The target is an HTH deoR-type domain-containing protein from the DPANN group of archaea, and the sequence used here may be just one domain of it. The site was a largely helical surface with adjoining loops, and the binder was a nanobody (VHH).

Target sequence: MEYEEKLNERQQIALNYLSKHKKIKREEYAKMFKCSTKTAFNDLNDLVKKGVLNRMGKTGRYTYYTLKFNVQSNVQSNVQ

Starting nanobody: QVQLQESGGGLEQPGGSLRLSCATSGVLFVVLRVGWYRQAPGKQRELVATFRLSGKTDYADFVEGRFTISRDNAKNTVYLQMNGLRPEDTAVYYCHALVLLILSRRNANYWGQGTQVTVSS

The two are predicted to dock like this:
């Protein structure tokens, strides 16, 4: 009943990957999960729609995705 | 670890307004749902308003259009604008977040310590 409020397993793993590698392309996502480029596109753009990722770069093969700032810590006051 | 800090409570007259704020901080999490609950003395904690990850908002029936939830993603802050305050709105208001912790891939619930809203009778 709350499925639209969950991220699927591929998406969760991709976010972990992005915390370490900064960006990902649709084709890299598809290769990582052995899924179609259509599935990769749908997964990544769902994350963009939900405000989790930014879609960056030019069209086509130059498109890449990064974590949006609101997924990162804004913790300058917490470093003590 | 995720931290929630509420502010903006206080004493108001009937018909008055308050704006509650909830600042979120921490590392590597996605907010799946965030919002406000309230608890009056002798009553159970009840939902007031939420934002979902999809951007959908939900309001309890008793809000009757008087309160508006909003957020400022640049500040990682969620607001509850409370207009038309009534004595029955007197309660401690709590910020709540359901988050996905990115590294562990686990959901976790976080609550603030609450802020008192008092509306004179």

All structures and outcomes were computed rather than measured, with each change in binding reflecting how a structure prediction model rated that variant's interface. Numbering is sequential along each chain and follows no antibody scheme.

In the starting model, the nanobody's CDR3 lay against the target from Glu9 to Asn16, CDR1 touched target Ser19, Val52 and Val71, and CDR2 reached target Glu5 and Lys50. Each design was compared with its parent sequence, the best one up to that point. Mutated residues always belong to the nanobody.

## Design 1: position 53

Proline went in place of Leu53, a CDR2 residue resting against target Lys50. This design was predicted to bind far worse and was dropped. The model could no longer place the nanobody reliably, perhaps because proline removed leucine's nonpolar reach and constrained the loop backbone.

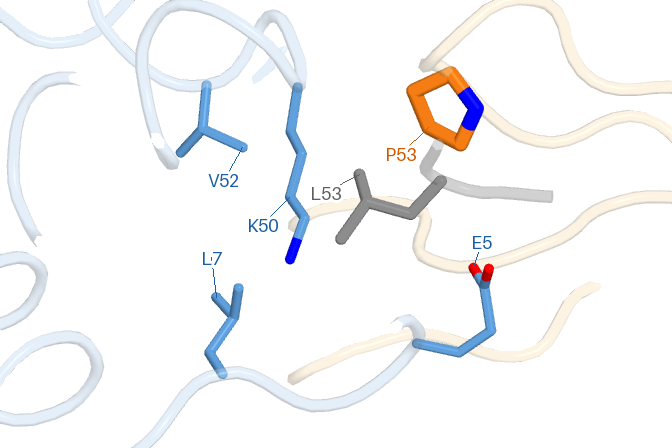
Proline (orange) in place of Leu53 (gray), laid onto the parent's pose, with target Glu5, Leu7, Lys50 and Val52 in blue. In every panel, a dashed line is a polar contact in that particular model; the text counts only contacts that most of the models share.

## Design 2: positions 53, 100 and 103

This design had arginine in place of Leu53, phenylalanine in place of Leu100 and tyrosine in place of Leu103. Leu53 had touched target Lys50, while in CDR3 Leu100 had met target Gln12 and the Leu103 backbone had hydrogen-bonded to target Asn16. The combination came out far behind in the prediction. No dependable pose emerged, and no single mutation could be blamed.

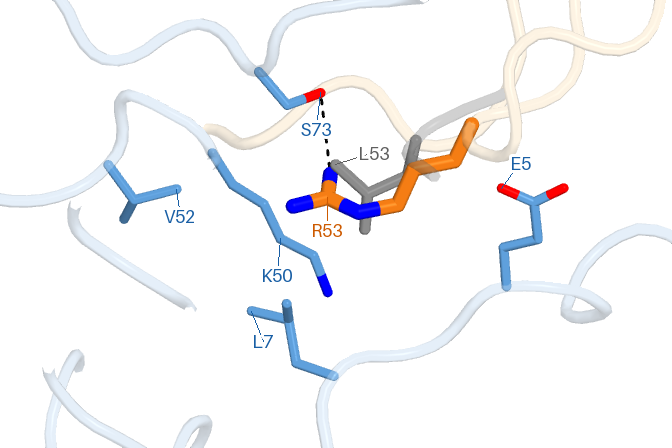
Arginine in place of Leu53, with target Glu5, Leu7, Lys50 and Val52.

## Design 3: position 105

Histidine was put in place of Arg105, which had formed a salt bridge from CDR3 to target Glu9 and lain against Gln12 and Ile13. The mutation was computed to be unfavorable, so the parent sequence stayed. The binding pose became uncertain. A rigid, polar ring may have followed this surface less well than a flexible chain did.

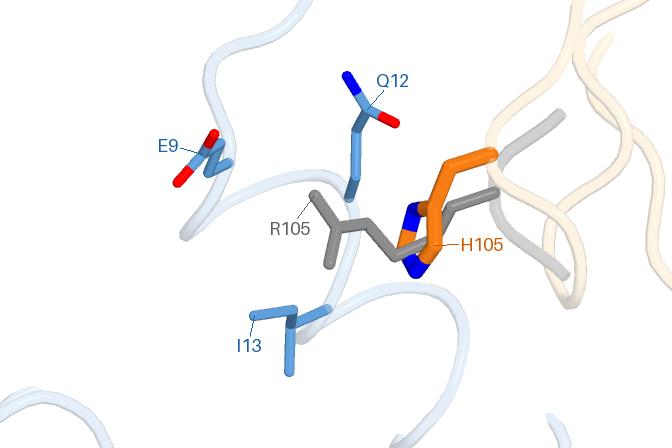
Histidine in place of Arg105, with target Glu9, Gln12 and Ile13.

## Design 4: position 102

Here tryptophan stood in place of Ile102, a CDR3 residue nestled among target Leu15, Asn16 and Val71. Predicted binding was far worse. The model found no convincing arrangement, which suggested that the indole ring was too large for this spot.

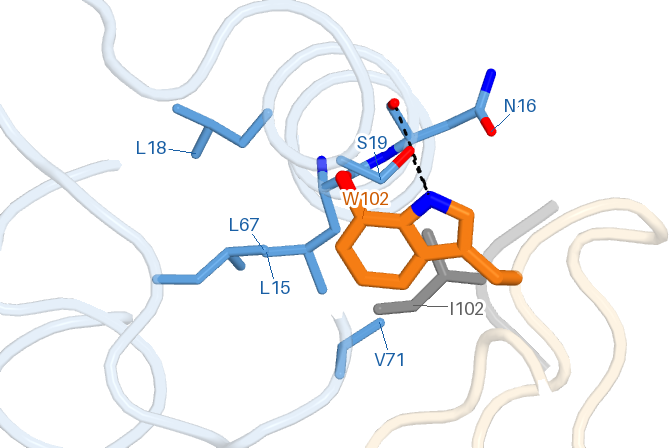
Tryptophan in place of Ile102, with target Leu15, Asn16, Ser19 and Val71.

## Design 5: position 52

Phenylalanine went in place of Arg52, a CDR2 residue that had only grazed target Glu5. The design was predicted to bind better and became the parent sequence. The pose shifted, and Phe52 settled against Glu5. A flat ring may have covered the glutamate's methylene groups better than arginine did, although the shift itself could also have contributed.

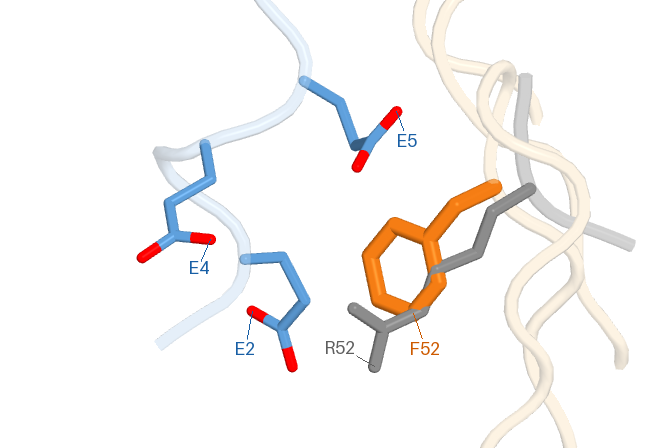
Phenylalanine in place of Arg52, with target Glu2, Glu4 and Glu5.

## Design 6: positions 56, 98 and 100

The mutations were arginine in place of Lys56 in CDR2, arginine in place of Leu98 in CDR3 and phenylalanine in place of Leu100. Only Leu100 had held a steady contact, with target Gln12. This design came out ahead in the prediction, and all three mutations were carried forward.

Arg56 formed a salt bridge with target Glu4, Arg98 found no lasting partner, and Phe100 spread across target Leu7, Gln12 and Leu15. Nanobody Leu32 also reached Leu7, while Arg105 traded target Gln12 for Asn16 and Ile102 stopped packing against Asn16. Covering the target's leucines with a larger ring was a plausible source of the gain, but the mutations were not separated.

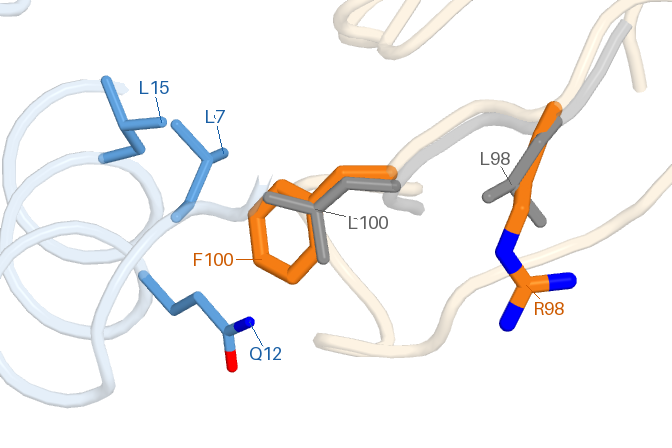
Phenylalanine in place of Leu100 and arginine in place of Leu98, with target Leu7, Gln12 and Leu15.

## Design 7: positions 100, 103 and 105

CDR3 received asparagine in place of Phe100, alanine in place of Leu103 and histidine in place of Arg105. On the target, Phe100 had covered Leu7, Gln12 and Leu15, the Leu103 backbone had bonded to Asn16, and Arg105 had touched Ile13 and Asn16. Together the mutations were computed to be strongly unfavorable.

Asn100 merely brushed Gln12, and Ala103 hardly reached Asn16. His105 packed and hydrogen-bonded with Asn16, but nanobody Thr24 lost its backbone hydrogen bond to target Asn74. The loss of nonpolar coverage probably outweighed the new bond.

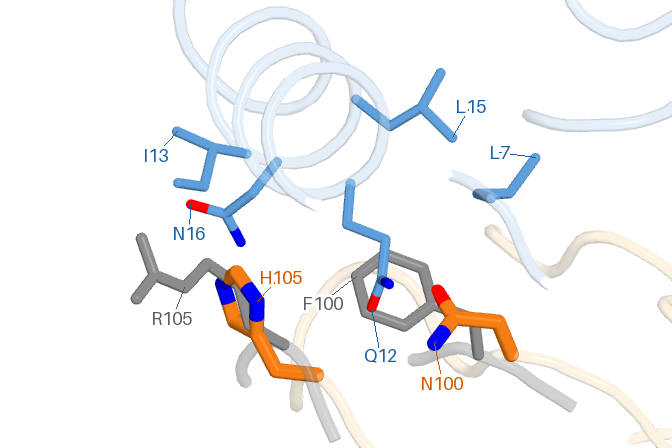
Histidine in place of Arg105 and asparagine in place of Phe100, with target Leu7, Gln12, Ile13, Leu15 and Asn16.

## Design 8: positions 26, 28 and 102

This design had glutamate in place of Gly26, isoleucine in place of Leu28 and asparagine in place of Ile102. In CDR1, Gly26 and Leu28 had made backbone-to-backbone hydrogen bonds with target Asn74 and Val71 respectively, and Leu28 had also touched Ser19. Ile102 had leaned on target Leu15, its backbone bonded to Asn16. The design was predicted to bind far worse. With no trustworthy pose, the contacts could not explain the loss.

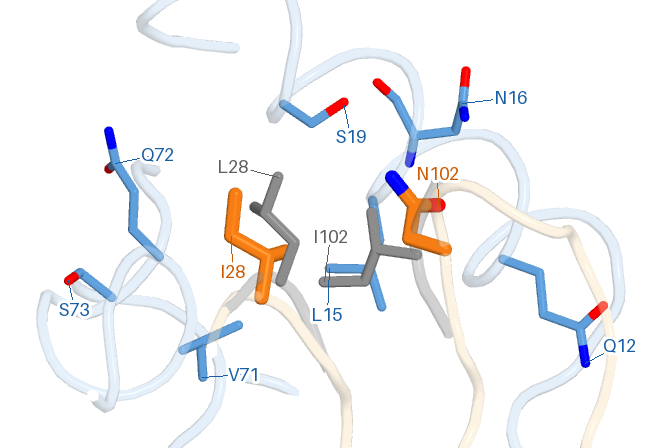
Isoleucine in place of Leu28 and asparagine in place of Ile102, laid onto the parent's pose, with target Leu15, Asn16, Ser19 and Val71.

## Design 9: position 58

Asparagine went in place of Asp58, a CDR2 residue with no consistent target contact. Predicted binding was about the same, and the parent sequence was kept. Asn58 did not engage the target either, so removing the charge probably mattered little.

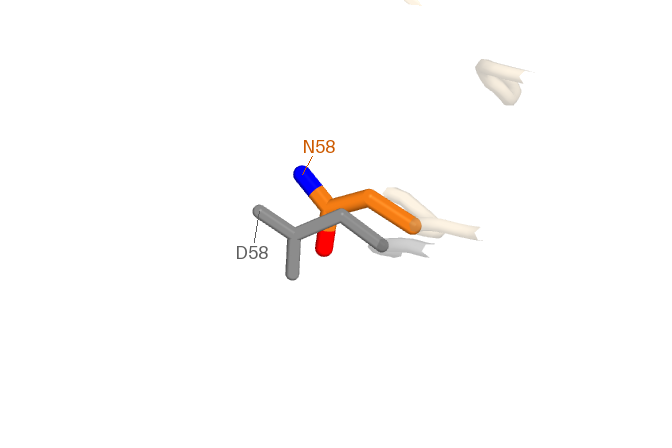
Asparagine in place of Asp58, with no target residue close enough to draw.

## Design 10: position 100

Valine was put in place of Phe100, whose ring had spanned target Leu7, Gln12 and Leu15. The design fell far behind in the prediction.

Val100 only skimmed Gln12. Nanobody Leu32 lost target Leu7, and Thr24 lost its bond to target Asn74. Arg105 moved from target Asn16 back to Gln12, while nanobody Asn76 and Ile102 gained packing with target Asn70 and Asn16 respectively. Valine is nonpolar but short, so this position seemed to need reach as well as hydrophobicity.

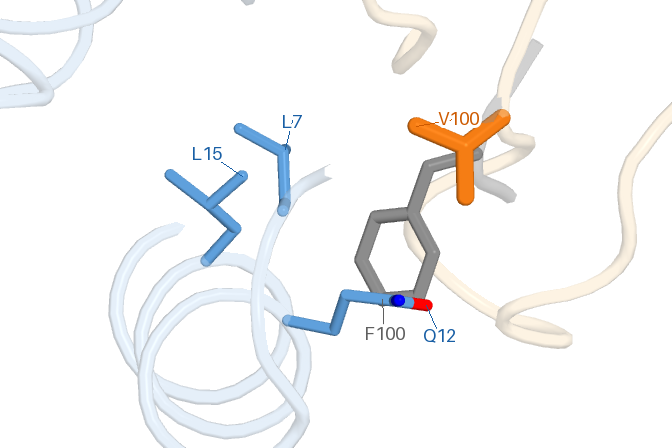
Valine in place of Phe100, with target Leu7, Gln12 and Leu15.

## Design 11: position 26

The only mutation was glutamate in place of Gly26, whose backbone had paired with that of target Asn74. It was computed to be unfavorable. Glu26 held no stable contact, and the nanobody also lost Thr24's bond to Asn74 and Leu28's packing against target Ser19. Glycine may have allowed a CDR1 shape that glutamate could not easily adopt.

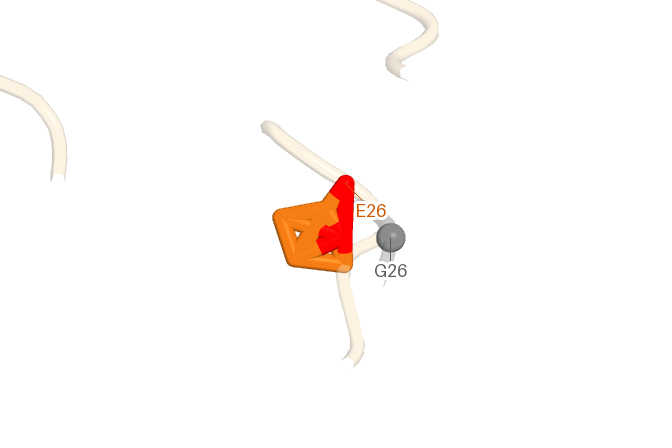
Glutamate in place of Gly26, with the parent laid onto the new pose and no target residue near enough to draw.

## Design 12: position 105

Leucine went in place of Arg105, which by now lay against target Ile13 and Asn16 without its original salt bridge. This design was predicted to bind better and became the parent sequence. Leu105 packed against target Gln12 and Asn16, and nanobody Ile102 regained its packing with Asn16. A compact aliphatic group probably fitted the carbon portions of these polar side chains better than an unpaired arginine.

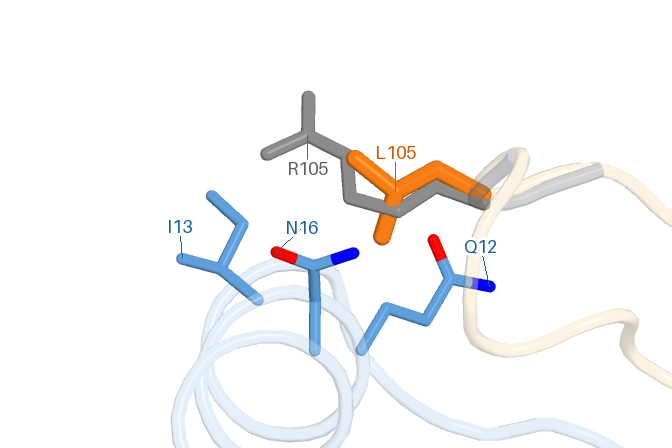
Leucine in place of Arg105, with target Gln12, Ile13 and Asn16.

## Design 13: position 53

Glutamine stood in place of Leu53, which still rested on target Lys50. The prediction put this design far behind, and its pose was unresolved. Glutamine is close to leucine in size, so the likely problem was a polar amide where a nonpolar group had met lysine's hydrocarbon stem.

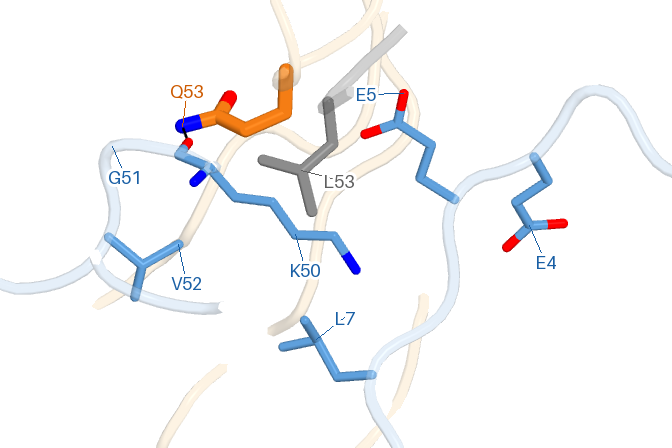
Glutamine in place of Leu53, with target Glu5, Leu7, Lys50 and Val52.

## Design 14: positions 28, 33 and 53

This design combined lysine in place of Leu28, leucine in place of Arg33 and asparagine in place of Leu53. Leu28 had touched target Ser19 and Leu53 target Lys50, while Arg33 in CDR1 had no regular partner. It was predicted to bind much worse.

Lys28 made a backbone-to-backbone hydrogen bond with target Val71 but left Ser19, Leu33 remained unengaged, and Asn53 still met Lys50. Making both interface leucines polar was a plausible cause, though the mutation at 33 could not be excluded.

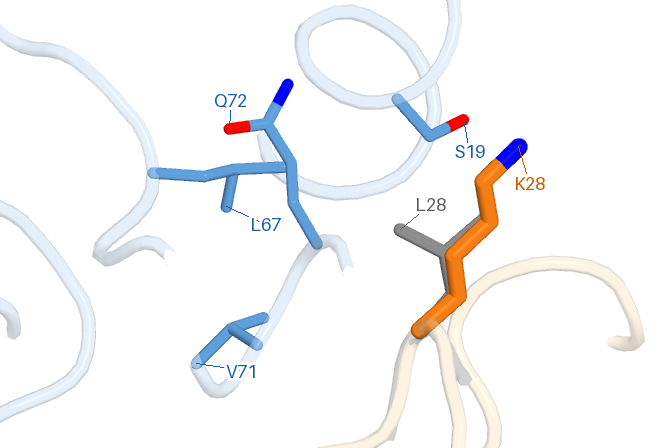
Lysine in place of Leu28, with target Ser19, Leu67, Val71 and Gln72.

## Design 15: positions 28, 58 and 98

The mutations were isoleucine in place of Leu28, lysine in place of Asp58 and glycine in place of Arg98. Of the old residues, only Leu28 had steadily touched the target, at Ser19. The set was computed to be highly unfavorable.

Ile28 made only glancing contact with target Val71, and nanobody Ile102 lost its packing against target Asn16. A new salt bridge from Lys58 to target Glu2 did not rescue the design. Isoleucine's branching near the backbone may have fitted poorly, or glycine may have loosened CDR3.

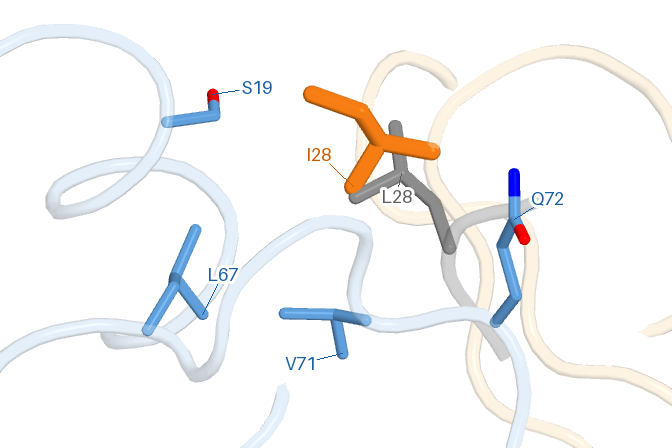
Isoleucine in place of Leu28, with target Ser19, Leu67, Val71 and Gln72.

## Design 16: position 29

Methionine went in place of Phe29, a CDR1 residue that had just brushed target Val71. The design came out roughly level in the prediction and was not kept. Met29 touched Val71 just as lightly, suggesting a peripheral position.

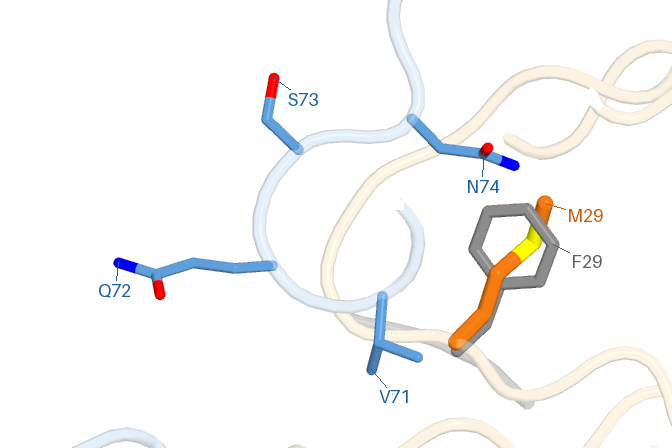
Methionine in place of Phe29, with target Val71, Gln72, Ser73 and Asn74.

## Design 17: position 54

Tyrosine was put in place of Ser54 in CDR2, which had no persistent target contact in the parent sequence. The design was predicted to bind far worse. Tyr54 hydrogen-bonded to target Asp46 and lay against Lys49 and Lys50, but the pose shifted, and target Asn16 lost both its packing with nanobody Ile102 and its bond to the Leu103 backbone. The new CDR2 contacts apparently came at the expense of CDR3.

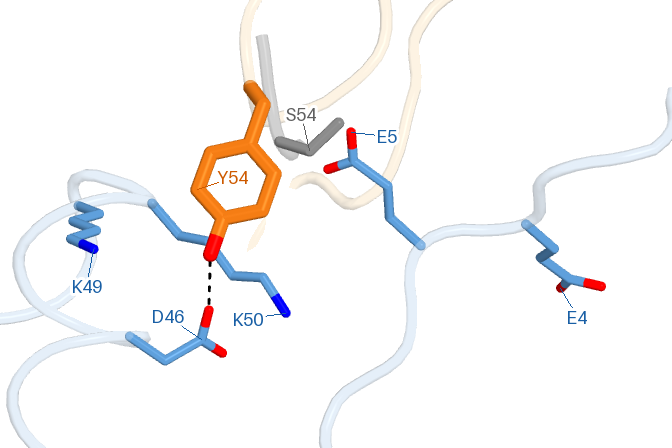
Tyrosine in place of Ser54, with target Asp46, Lys49 and Lys50.

## What the predictions favored

The best sequence was design 12, which was predicted to bind far better than the start and had a confidently modelled interface. It carried Phe52, Arg56, Arg98, Phe100 and Leu105.

Final nanobody: QVQLQESGGGLEQPGGSLRLSCATSGVLFVVLRVGWYRQAPGKQRELVATFFLSGRTDYADFVEGRFTISRDNAKNTVYLQMNGLRPEDTAVYYCHARVFLILSLRNANYWGQGTQVTVSS

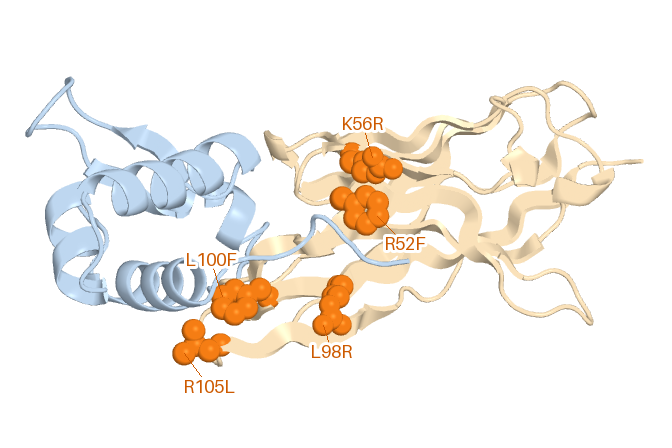
The whole final complex, with the target in pale blue, the nanobody in pale orange and the side chains that differ from the start as orange spheres.

The predictions favored well-fitted nonpolar side chains, even against polar target residues. In CDR3, that meant an aromatic ring at 100 over target Leu7, Gln12 and Leu15, isoleucine at 102 against Leu15 and Asn16, and leucine at 105 against Gln12 and Asn16. The backbone at 102 and 103 hydrogen-bonded to target Asn16.

In CDR2, the model preferred phenylalanine at 52 against target Glu5 and leucine at 53 against target Lys50. CDR1 kept Leu28, Val30 and Leu32 against target Ser19, Val52 and Leu7 respectively, and framework Asn73 and Asn76 hydrogen-bonded to target Asn70. Arg56 and Arg98 were never tested alone, and neither was among the final contacts.

The predictions argued against proline or polar residues at 53, small residues at 100, tryptophan at 102, histidine at 105, glutamate at 26 and tyrosine at 54. Replacing Leu28 also looked risky, although it was only tried alongside other mutations. Overall, they favored preserving the nonpolar packing and the backbone bonds to target Asn16 over gaining a salt bridge or hydrogen bond at their expense.